Student: The target is a bacterial TNase-like domain-containing protein: MARKETVKKIVDGDTIETSVRKRPIRIEGIDTPEKGKPGYSEAKQALGKLLKGEKVTVTPVATDQYGRTVAKVKLGNALVNNLMKKHQKK

The starting antibody Fv, numbered sequentially along each chain, is: VH: QVQLVQSGAEMKKPGSSVKVSCKASGGSVYRDPTDWVRQAPGQGLEWMGGISLMLDIIKYAEKFQGRLTITADRATNTAYMELSSLRFEDTAIYYCARQLLKVVNGHLGWYWGQGTLVTVSS VL: DIVMTQSPLSLPVTPGEPASISCRSNQSLVNSDGFILLNWYLQRPGQSPQVLIYFASRRMPGVPDRFSGSGSGTDFTLKISRVEAEDVGVYYCMQLVQFPLTFGPGTKVDIK

Predicted structure:
Amino acid sequence: MARKETVKKIVDGDTIETSVRKRPIRIEGIDTPEKGKPGYSEAKQALGKLLKGEKVTVTPVATDQYGRTVAKVKLGNALVNNLMKKHQKK
Amino acid sequence: QVQLVQSGAEMKKPGSSVKVSCKASGGSVYRDPTDWVRQAPGQGLEWMGGISLMLDIIKYAEKFQGRLTITADRATNTAYMELSSLRFEDTAIYYCARQLLKVVNGHLGWYWGQGTLVTVSS
Amino acid sequence: DIVMTQSPLSLPVTPGEPASISCRSNQSLVNSDGFILLNWYLQRPGQSPQVLIYFASRRMPGVPDRFSGSGSGTDFTLKISRVEAEDVGVYYCMQLVQFPLTFGPGTKVDIK
Repeated sequence: MARKETVKKIVDGDTIETSVRKRPIRIEGIDTPEKGKPGYSEAKQALGKLLKGEKVTVTPVATDQYGRTVAKVKLGNALVNNLMKKHQKK
Repeated sequence: QVQLVQSGAEMKKPGSSVKVSCKASGGSVYRDPTDWVRQAPGQGLEWMGGISLMLDIIKYAEKFQGRLTITADRATNTAYMELSSLRFEDTAIYYCARQLLKVVNGHLGWYWGQGTLVTVSS
Repeated sequence: DIVMTQSPLSLPVTPGEPASISCRSNQSLVNSDGFILLNWYLQRPGQSPQVLIYFASRRMPGVPDRFSGSGSGTDFTLKISRVEAEDVGVYYCMQLVQFPLTFGPGTKVDIK
């Protein structure tokens, strides 16, 4: 079920918090460096430039026992994971 | 594939403690929650507790509250459980399981360690 | 706590024939996003459990399509369309909608 949500915080280059949920959303299809690893700040900054304060379309595809969400995230018609490809960790 | 490798079998006396480790070959103990499940001989599966470092959440089943401590170490990508005040009925195989949040081809996995037999006897 | 039950607890099977395992919860397993937070595991003799089905009906990669999961709310079924010898083991359902996570008691599938 897709819904529009406002991005409130950039946790890292593949994880955001929105106005609608208590738990972070993990963006499907990308895996960027986590905090403490090379490339973390660059990926986080890039995602922030794209999404901070923006309204995005969130389509949940999975959840875990802690209520976290993995989702497809679109800015307009563009999948965010495609916009973040150069920040993928190896 | 993520592989979870647990520490070896333990022989323990009643009243003592056991600490079981669960090291992952991939993924991240920070991002990926780790749950502990045990199975007494001839019995079913029993969830004991779990940890999410990213969310700063640790949960314990009520029957283990006060005896079970779950921790994790990012540097070694390893989760631990420690069960104290052991009783004969704590004899069981102890499994760790990890749910990966990274979605590959639209699937999420819950991956299990090989199990650690803990035998409590006098 | 969410109580999970299974029936039958013991299921003797003949290879080539269908099998059906029921799982029931005393509370809905549907979360706010509409996911059904029920998994099915198979534990083959001497092995760790492995997930077959997640979210009630989705097969893990590599799981043969003779396995199917269905149900909603509180009543769930795992079906094996044609049982093979390798399907022997104990099948568990498990809910992940709330802590503590809870399993059904298991259904032992064995060859007649």

Tutor: All structures and mutation effects here come from computational predictions, not measurements.

Student: What does heavy-chain G50W+Q99N with light-chain F55I do?

Tutor: Gly50 grazes target Tyr66, Gln99 grazes target Asp64 and Gln65, and Phe55 rests on target Ala62 and Thr63. The calculation strongly disfavors this design and gives no reliable binding geometry. Tryptophan may not fit where glycine sat, though any of the three could be responsible.

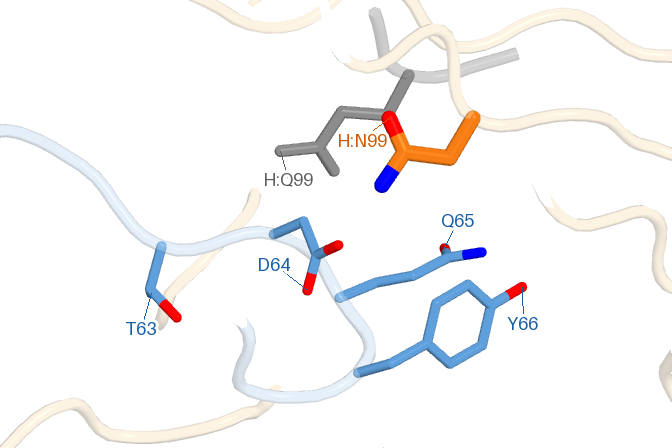
Heavy-chain Q99N near target Asp64, Gln65 and Tyr66, with the old side chain gray, the new one orange and target residues blue. These views use one predicted model apiece and draw its polar contacts as dashes; a bond that most other predictions lack is treated as absent in the text.

Student: And light-chain L37N+F99Y?

Tutor: Leu37 lies against target Thr63, and Phe99 against target Gln65 and Tyr66. Predicted binding is weaker than for the starting design. Tyr99 keeps both contacts, but Asn37 hardly reaches Thr63, so lost packing may be the cost.

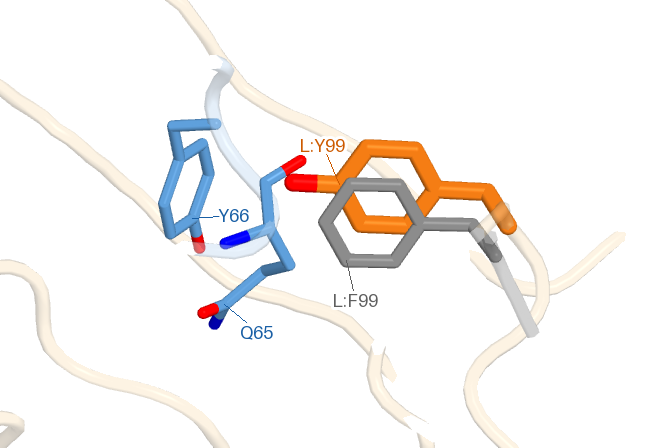
Light-chain F99Y beside target Gln65 and Tyr66.

Student: What about heavy-chain S52G with light-chain L96F?

Tutor: Ser52 touches target Tyr66, and Leu96 target Gln65. Predicted binding is about the same. Gly52 loses its contact while Phe96 meets target Asp64, possibly an even trade. The starting design remains the parent, the best so far.

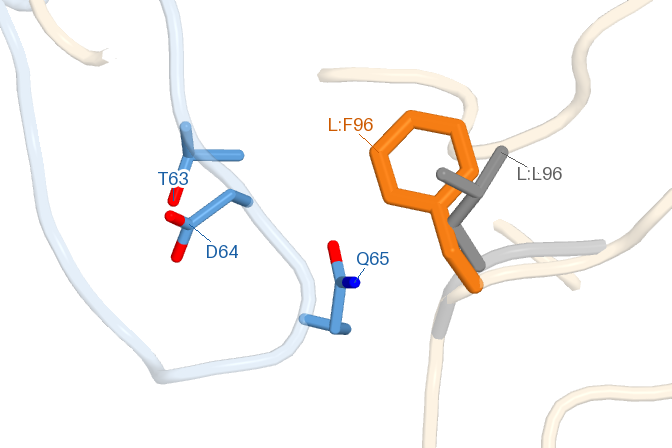
Light-chain L96F beside target Thr63, Asp64 and Gln65.

Student: How does heavy-chain R31K+W110F fare?

Tutor: Arg31 forms salt bridges with target Asp12, Asp14, Asp31 and Glu34, close to the target's positive Arg26. Trp110 has no stable contact. This design is predicted to bind more tightly and becomes the parent. Lys31 keeps the Asp12 and Asp14 bridges, and the heavy-chain Leu101 backbone gains a hydrogen bond to Arg26. A smaller cation may suit this acidic patch, but neither mutation is tested alone.

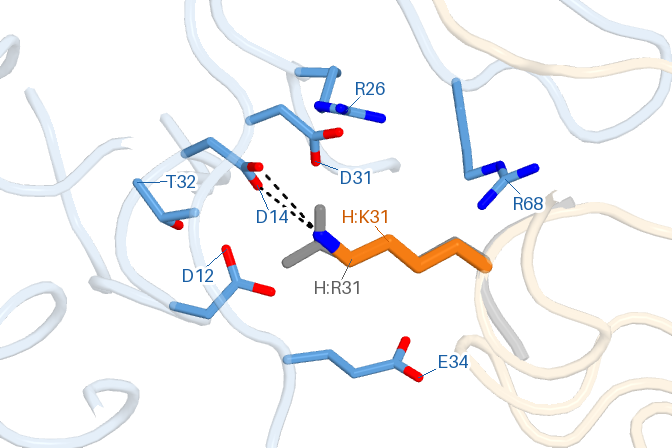
Heavy-chain R31K among target Asp12, Asp14, Arg26, Asp31 and Glu34.

Student: And light-chain D33L+L101F?

Tutor: Asp33 pairs with target Arg21 and touches target Pro60, while Leu101 meets target Gln65. The calculation disfavors the pair. Phe101 additionally reaches target Tyr66, but Leu33 only skims the surface. Losing the salt bridge is a likely cause.

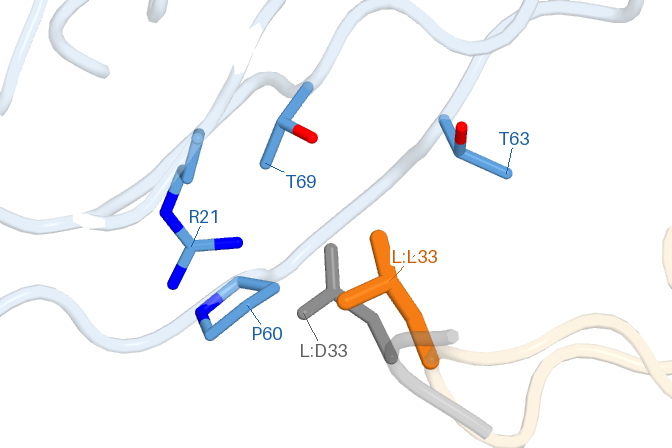
Light-chain D33L near target Arg21 and Pro60.

Student: What comes of heavy-chain L101I with light-chain F55L+L96F?

Tutor: Besides its backbone bond, Leu101 contacts target Asp64, Arg68 and Val70. Phe55 covers target Ala62 and Thr63, and Leu96 touches target Gln65. Predicted binding is stronger, and all three carry forward. Ile101 keeps the packing and now lies against target Arg26, Leu55 retains only Ala62, and Phe96 spans Asp64 and Gln65. The fit around Asp64 may improve, though no single mutation can take the credit.

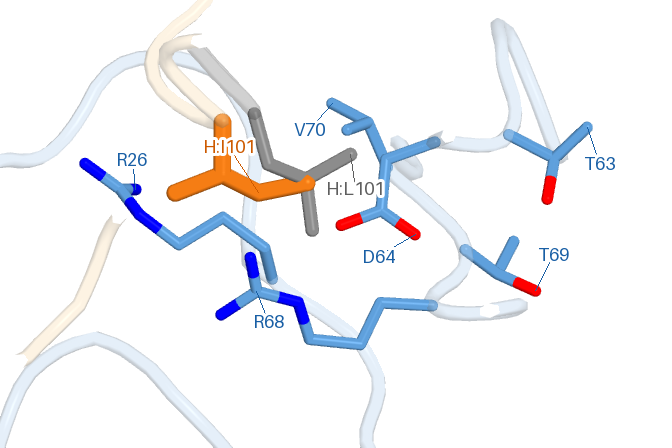
Heavy-chain L101I among target Arg26, Asp64, Arg68 and Val70.

Student: What about heavy-chain L55T+L108I with light-chain N39G?

Tutor: Leu55 sits against target Pro24 and Arg68, Leu108 touches target Ala62, and Asn39 hydrogen-bonds to target Gln65. The design is predicted to bind far more weakly than the parent. Thr55 shifts to target Arg23 and the Tyr66 backbone, Ile108 adds target Val70, and Gly39 loses contact. The gains probably cannot replace the leucine's packing and the Gln65 bond.

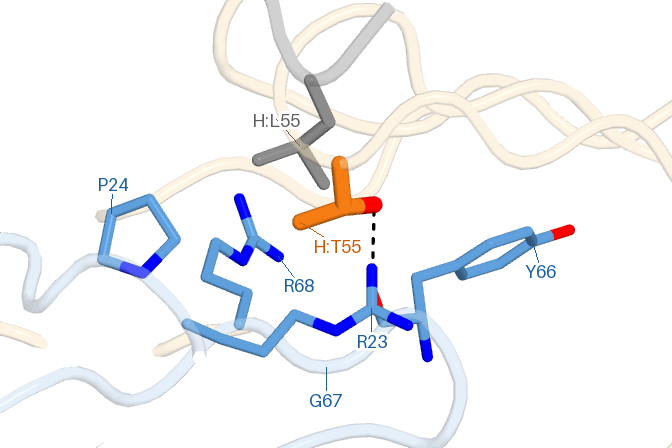
Heavy-chain L55T near target Arg23, Pro24, Tyr66 and Arg68.

Student: And heavy-chain T34S+L100Q?

Tutor: Thr34 brushes target Tyr66, and Leu100 has no lasting contact. The calculation shows no clear preference, so the parent stays. Neither replacement adds a contact. Heavy-chain Val103 gains a backbone hydrogen bond with target Gly29 while heavy-chain Ile101 loses some packing, changes that may cancel.

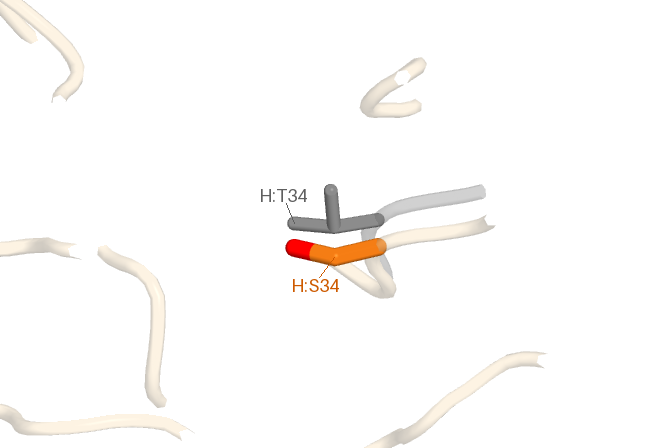
Heavy-chain T34S, with no target residue close enough to draw.

Student: What if heavy-chain L100Q comes with light-chain I36S?

Tutor: Neither Leu100 nor Ile36 steadily touches the target. Predicted binding is essentially unchanged, and neither mutation is kept. The replacements also make no steady contact, which may be why.

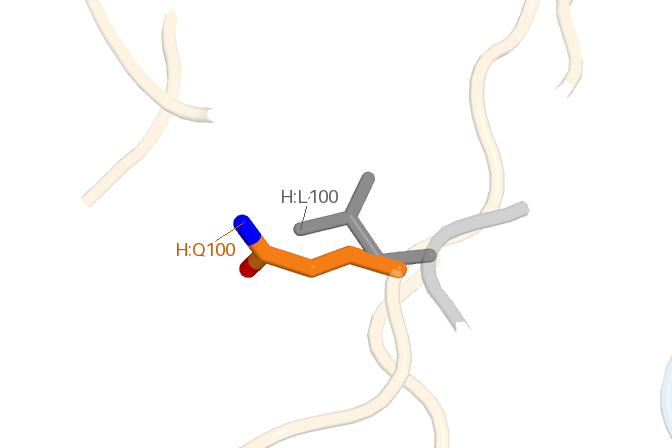
Heavy-chain L100Q, with no target residue in range.

Student: And heavy-chain T34S+H107R with light-chain I36S?

Tutor: Of the old residues, only Thr34 reaches the target, lightly, at Tyr66. The prediction is level with the parent, which stays. The replacements add no direct contact. The bond to target Gly29 reappears, perhaps offset by heavy-chain Lys31 losing target Asp12.

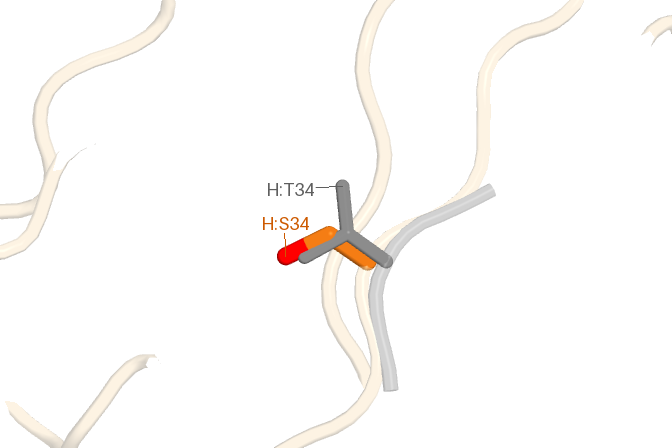
Heavy-chain T34S, with no target residue near enough to show.

Student: How about heavy-chain L55R+Q99R?

Tutor: Leu55 contacts target Pro24 and Arg68. Gln99 lies against target Asp64 and Gln65, bonding to the latter's backbone. Predicted binding is much weaker. Arg55 bonds to the backbone of target Tyr66 and Gly67 but leaves Arg68, while Arg99 still reaches Asp64 and Gln65. Extra bulk and positive charge near the target's arginines may outweigh the new bonds.

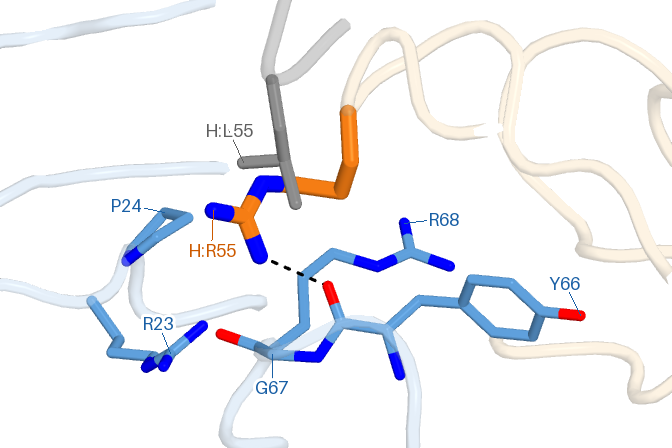
Heavy-chain L55R near target Pro24, Tyr66, Gly67 and Arg68.

Student: What does heavy-chain S28T+T34I+I57Q do?

Tutor: Ser28 hydrogen-bonds to target Glu34, while Thr34 grazes target Tyr66 and Ile57 leans on it. The calculation heavily disfavors this design. Thr28 and Gln57 keep their partners, and Ile34 has none. Heavy-chain Asp35 loses Tyr66, and heavy-chain Gln99 loses its bond to the target Gln65 backbone, suggesting a disturbed fit around that loop.

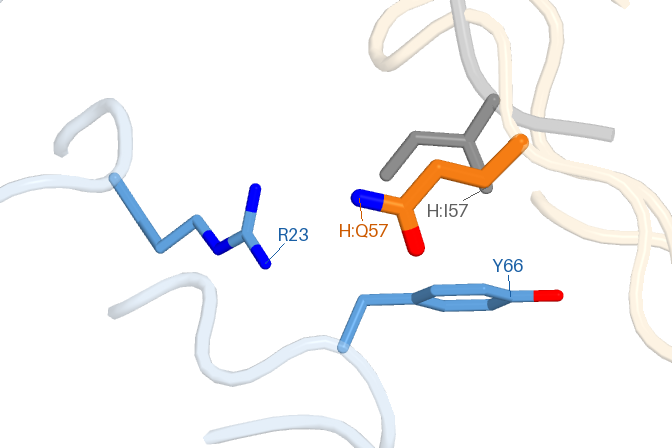
Heavy-chain I57Q beside target Arg23 and Tyr66.

Student: And heavy-chain L100Q+H107R?

Tutor: Neither Leu100 nor His107 holds a steady target contact. The pair is favored by the calculation and joins the parent. The new residues make no steady contact either, but heavy-chain Gln99 now bonds to target Asp64, and heavy-chain Val103 to target Gly29. Both bonds, like each mutation, also appear in designs with no predicted gain, so the contacts do not explain this result. An effect on loop shape is possible.

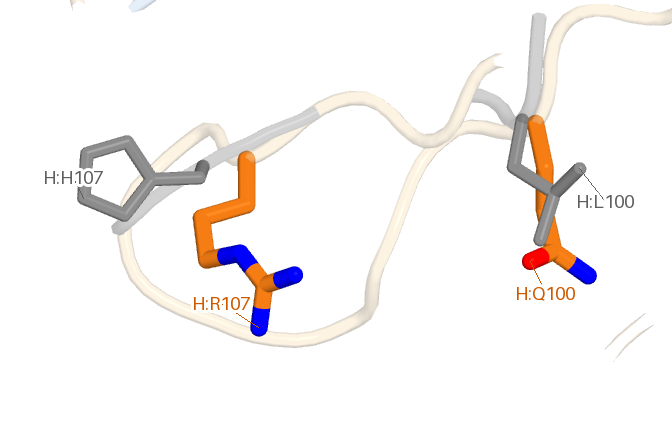
Heavy-chain L100Q+H107R, with no target residue close enough to draw.

Student: What about heavy-chain D35I+G106V?

Tutor: Asp35 touches and hydrogen-bonds to target Tyr66, while Gly106 skims target Glu28, Val61, Ala62 and Val70. This design is predicted to bind much more weakly. Val106 gains packing against Glu28, Val61 and Val70, but Ile35 cannot make the side-chain bond. That loss, or strain from replacing a loop glycine, may be responsible.

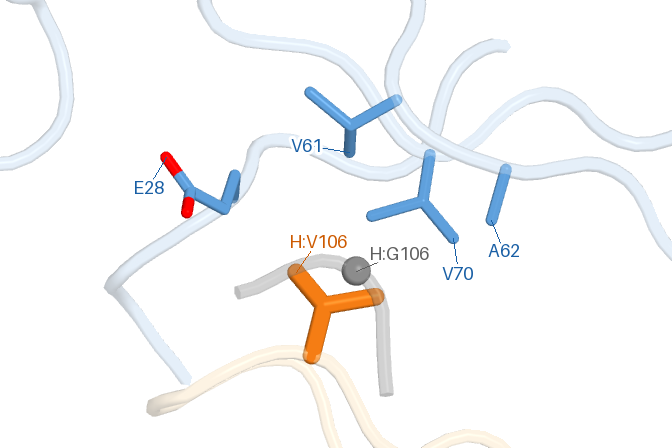
Heavy-chain G106V near target Glu28, Val61, Ala62 and Val70.

Student: How does light-chain F96Y+F99V fare?

Tutor: Phe96 covers target Asp64 and Gln65, and Phe99 touches target Tyr66. Predicted binding hardly moves, so the parent stands. Tyr96 adds a hydrogen bond to the target Thr63 backbone, and Val99 loses contact. Heavy-chain Lys59 now meets Tyr66, which may help compensate.

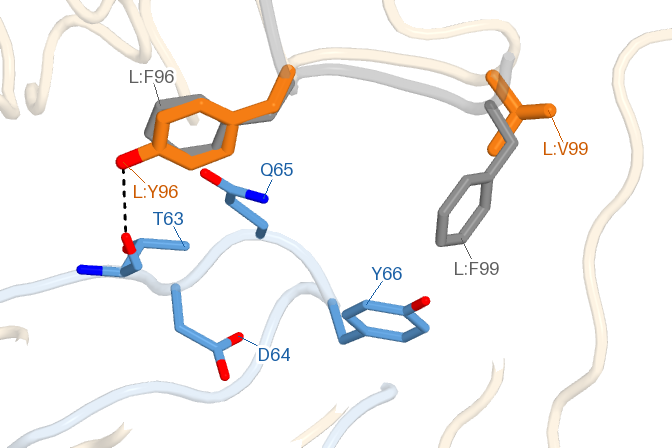
Light-chain F96Y+F99V beside target Thr63, Asp64, Gln65 and Tyr66.

Student: And heavy-chain I51L+F110L?

Tutor: The Ile51 backbone bonds to target Tyr66, and Phe110 brushes target Gln65. The calculation disfavors the design. Both contacts survive, but heavy-chain Gln99 and light-chain Asn31 lose their hydrogen bonds to target Asp64 and Thr63, respectively. The old side chains may help position the binding loops.

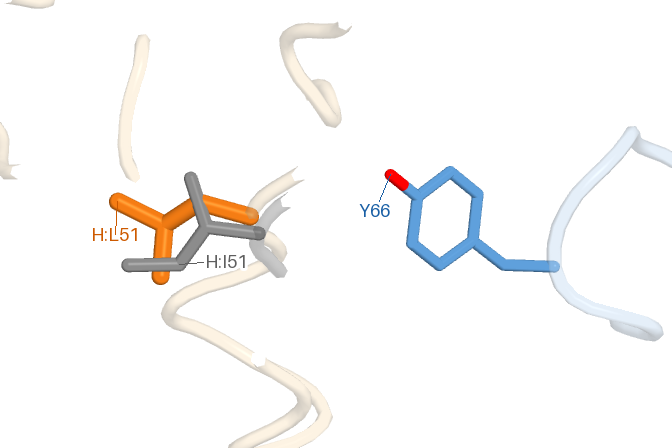
Heavy-chain I51L beside target Tyr66.

Student: Which design comes out best overall?

Tutor: The one with heavy-chain R31K+L100Q+L101I+H107R+W110F and light-chain F55L+L96F, predicted to bind far more tightly than the start: VH: QVQLVQSGAEMKKPGSSVKVSCKASGGSVYKDPTDWVRQAPGQGLEWMGGISLMLDIIKYAEKFQGRLTITADRATNTAYMELSSLRFEDTAIYYCARQQIKVVNGRLGFYWGQGTLVTVSS VL: DIVMTQSPLSLPVTPGEPASISCRSNQSLVNSDGFILLNWYLQRPGQSPQVLIYLASRRMPGVPDRFSGSGSGTDFTLKISRVEAEDVGVYYCMQFVQFPLTFGPGTKVDIK

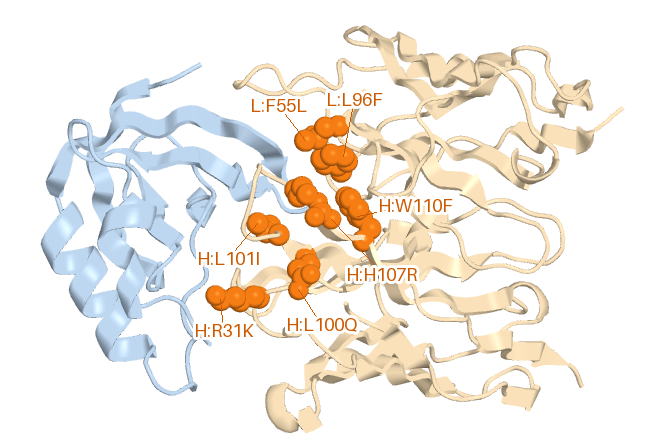
The final complex, with the target pale blue, the binder pale orange and side chains that differ from the start as orange spheres.

Student: So what does this target want from a binder?

Tutor: The predictions favor a close fit around target Asp64, Gln65 and Tyr66. Polar heavy-chain Asp35 and Gln99 and light-chain Asn39 supply hydrogen bonds, while hydrophobic heavy-chain Ile57 and Ile101 and an aromatic ring at light-chain 96 supply packing. Alongside, leucines at heavy-chain 55 and light-chain 37 cover target Pro24 and Thr63. The favored designs also match charges, with heavy-chain Lys31 at the acidic patch around target Asp14 and light-chain Asp33 facing target Arg21. Heavy-chain Gln100 and Arg107 are favored together, apparently indirectly.

The calculation disfavors designs that put hydrophobic residues in place of those two binder aspartates, make heavy-chain 55 polar or charged, replace heavy-chain Gln99 or add bulk at the heavy-chain glycines 50 and 106. Because the mutations come in groups, each single-position preference remains an inference.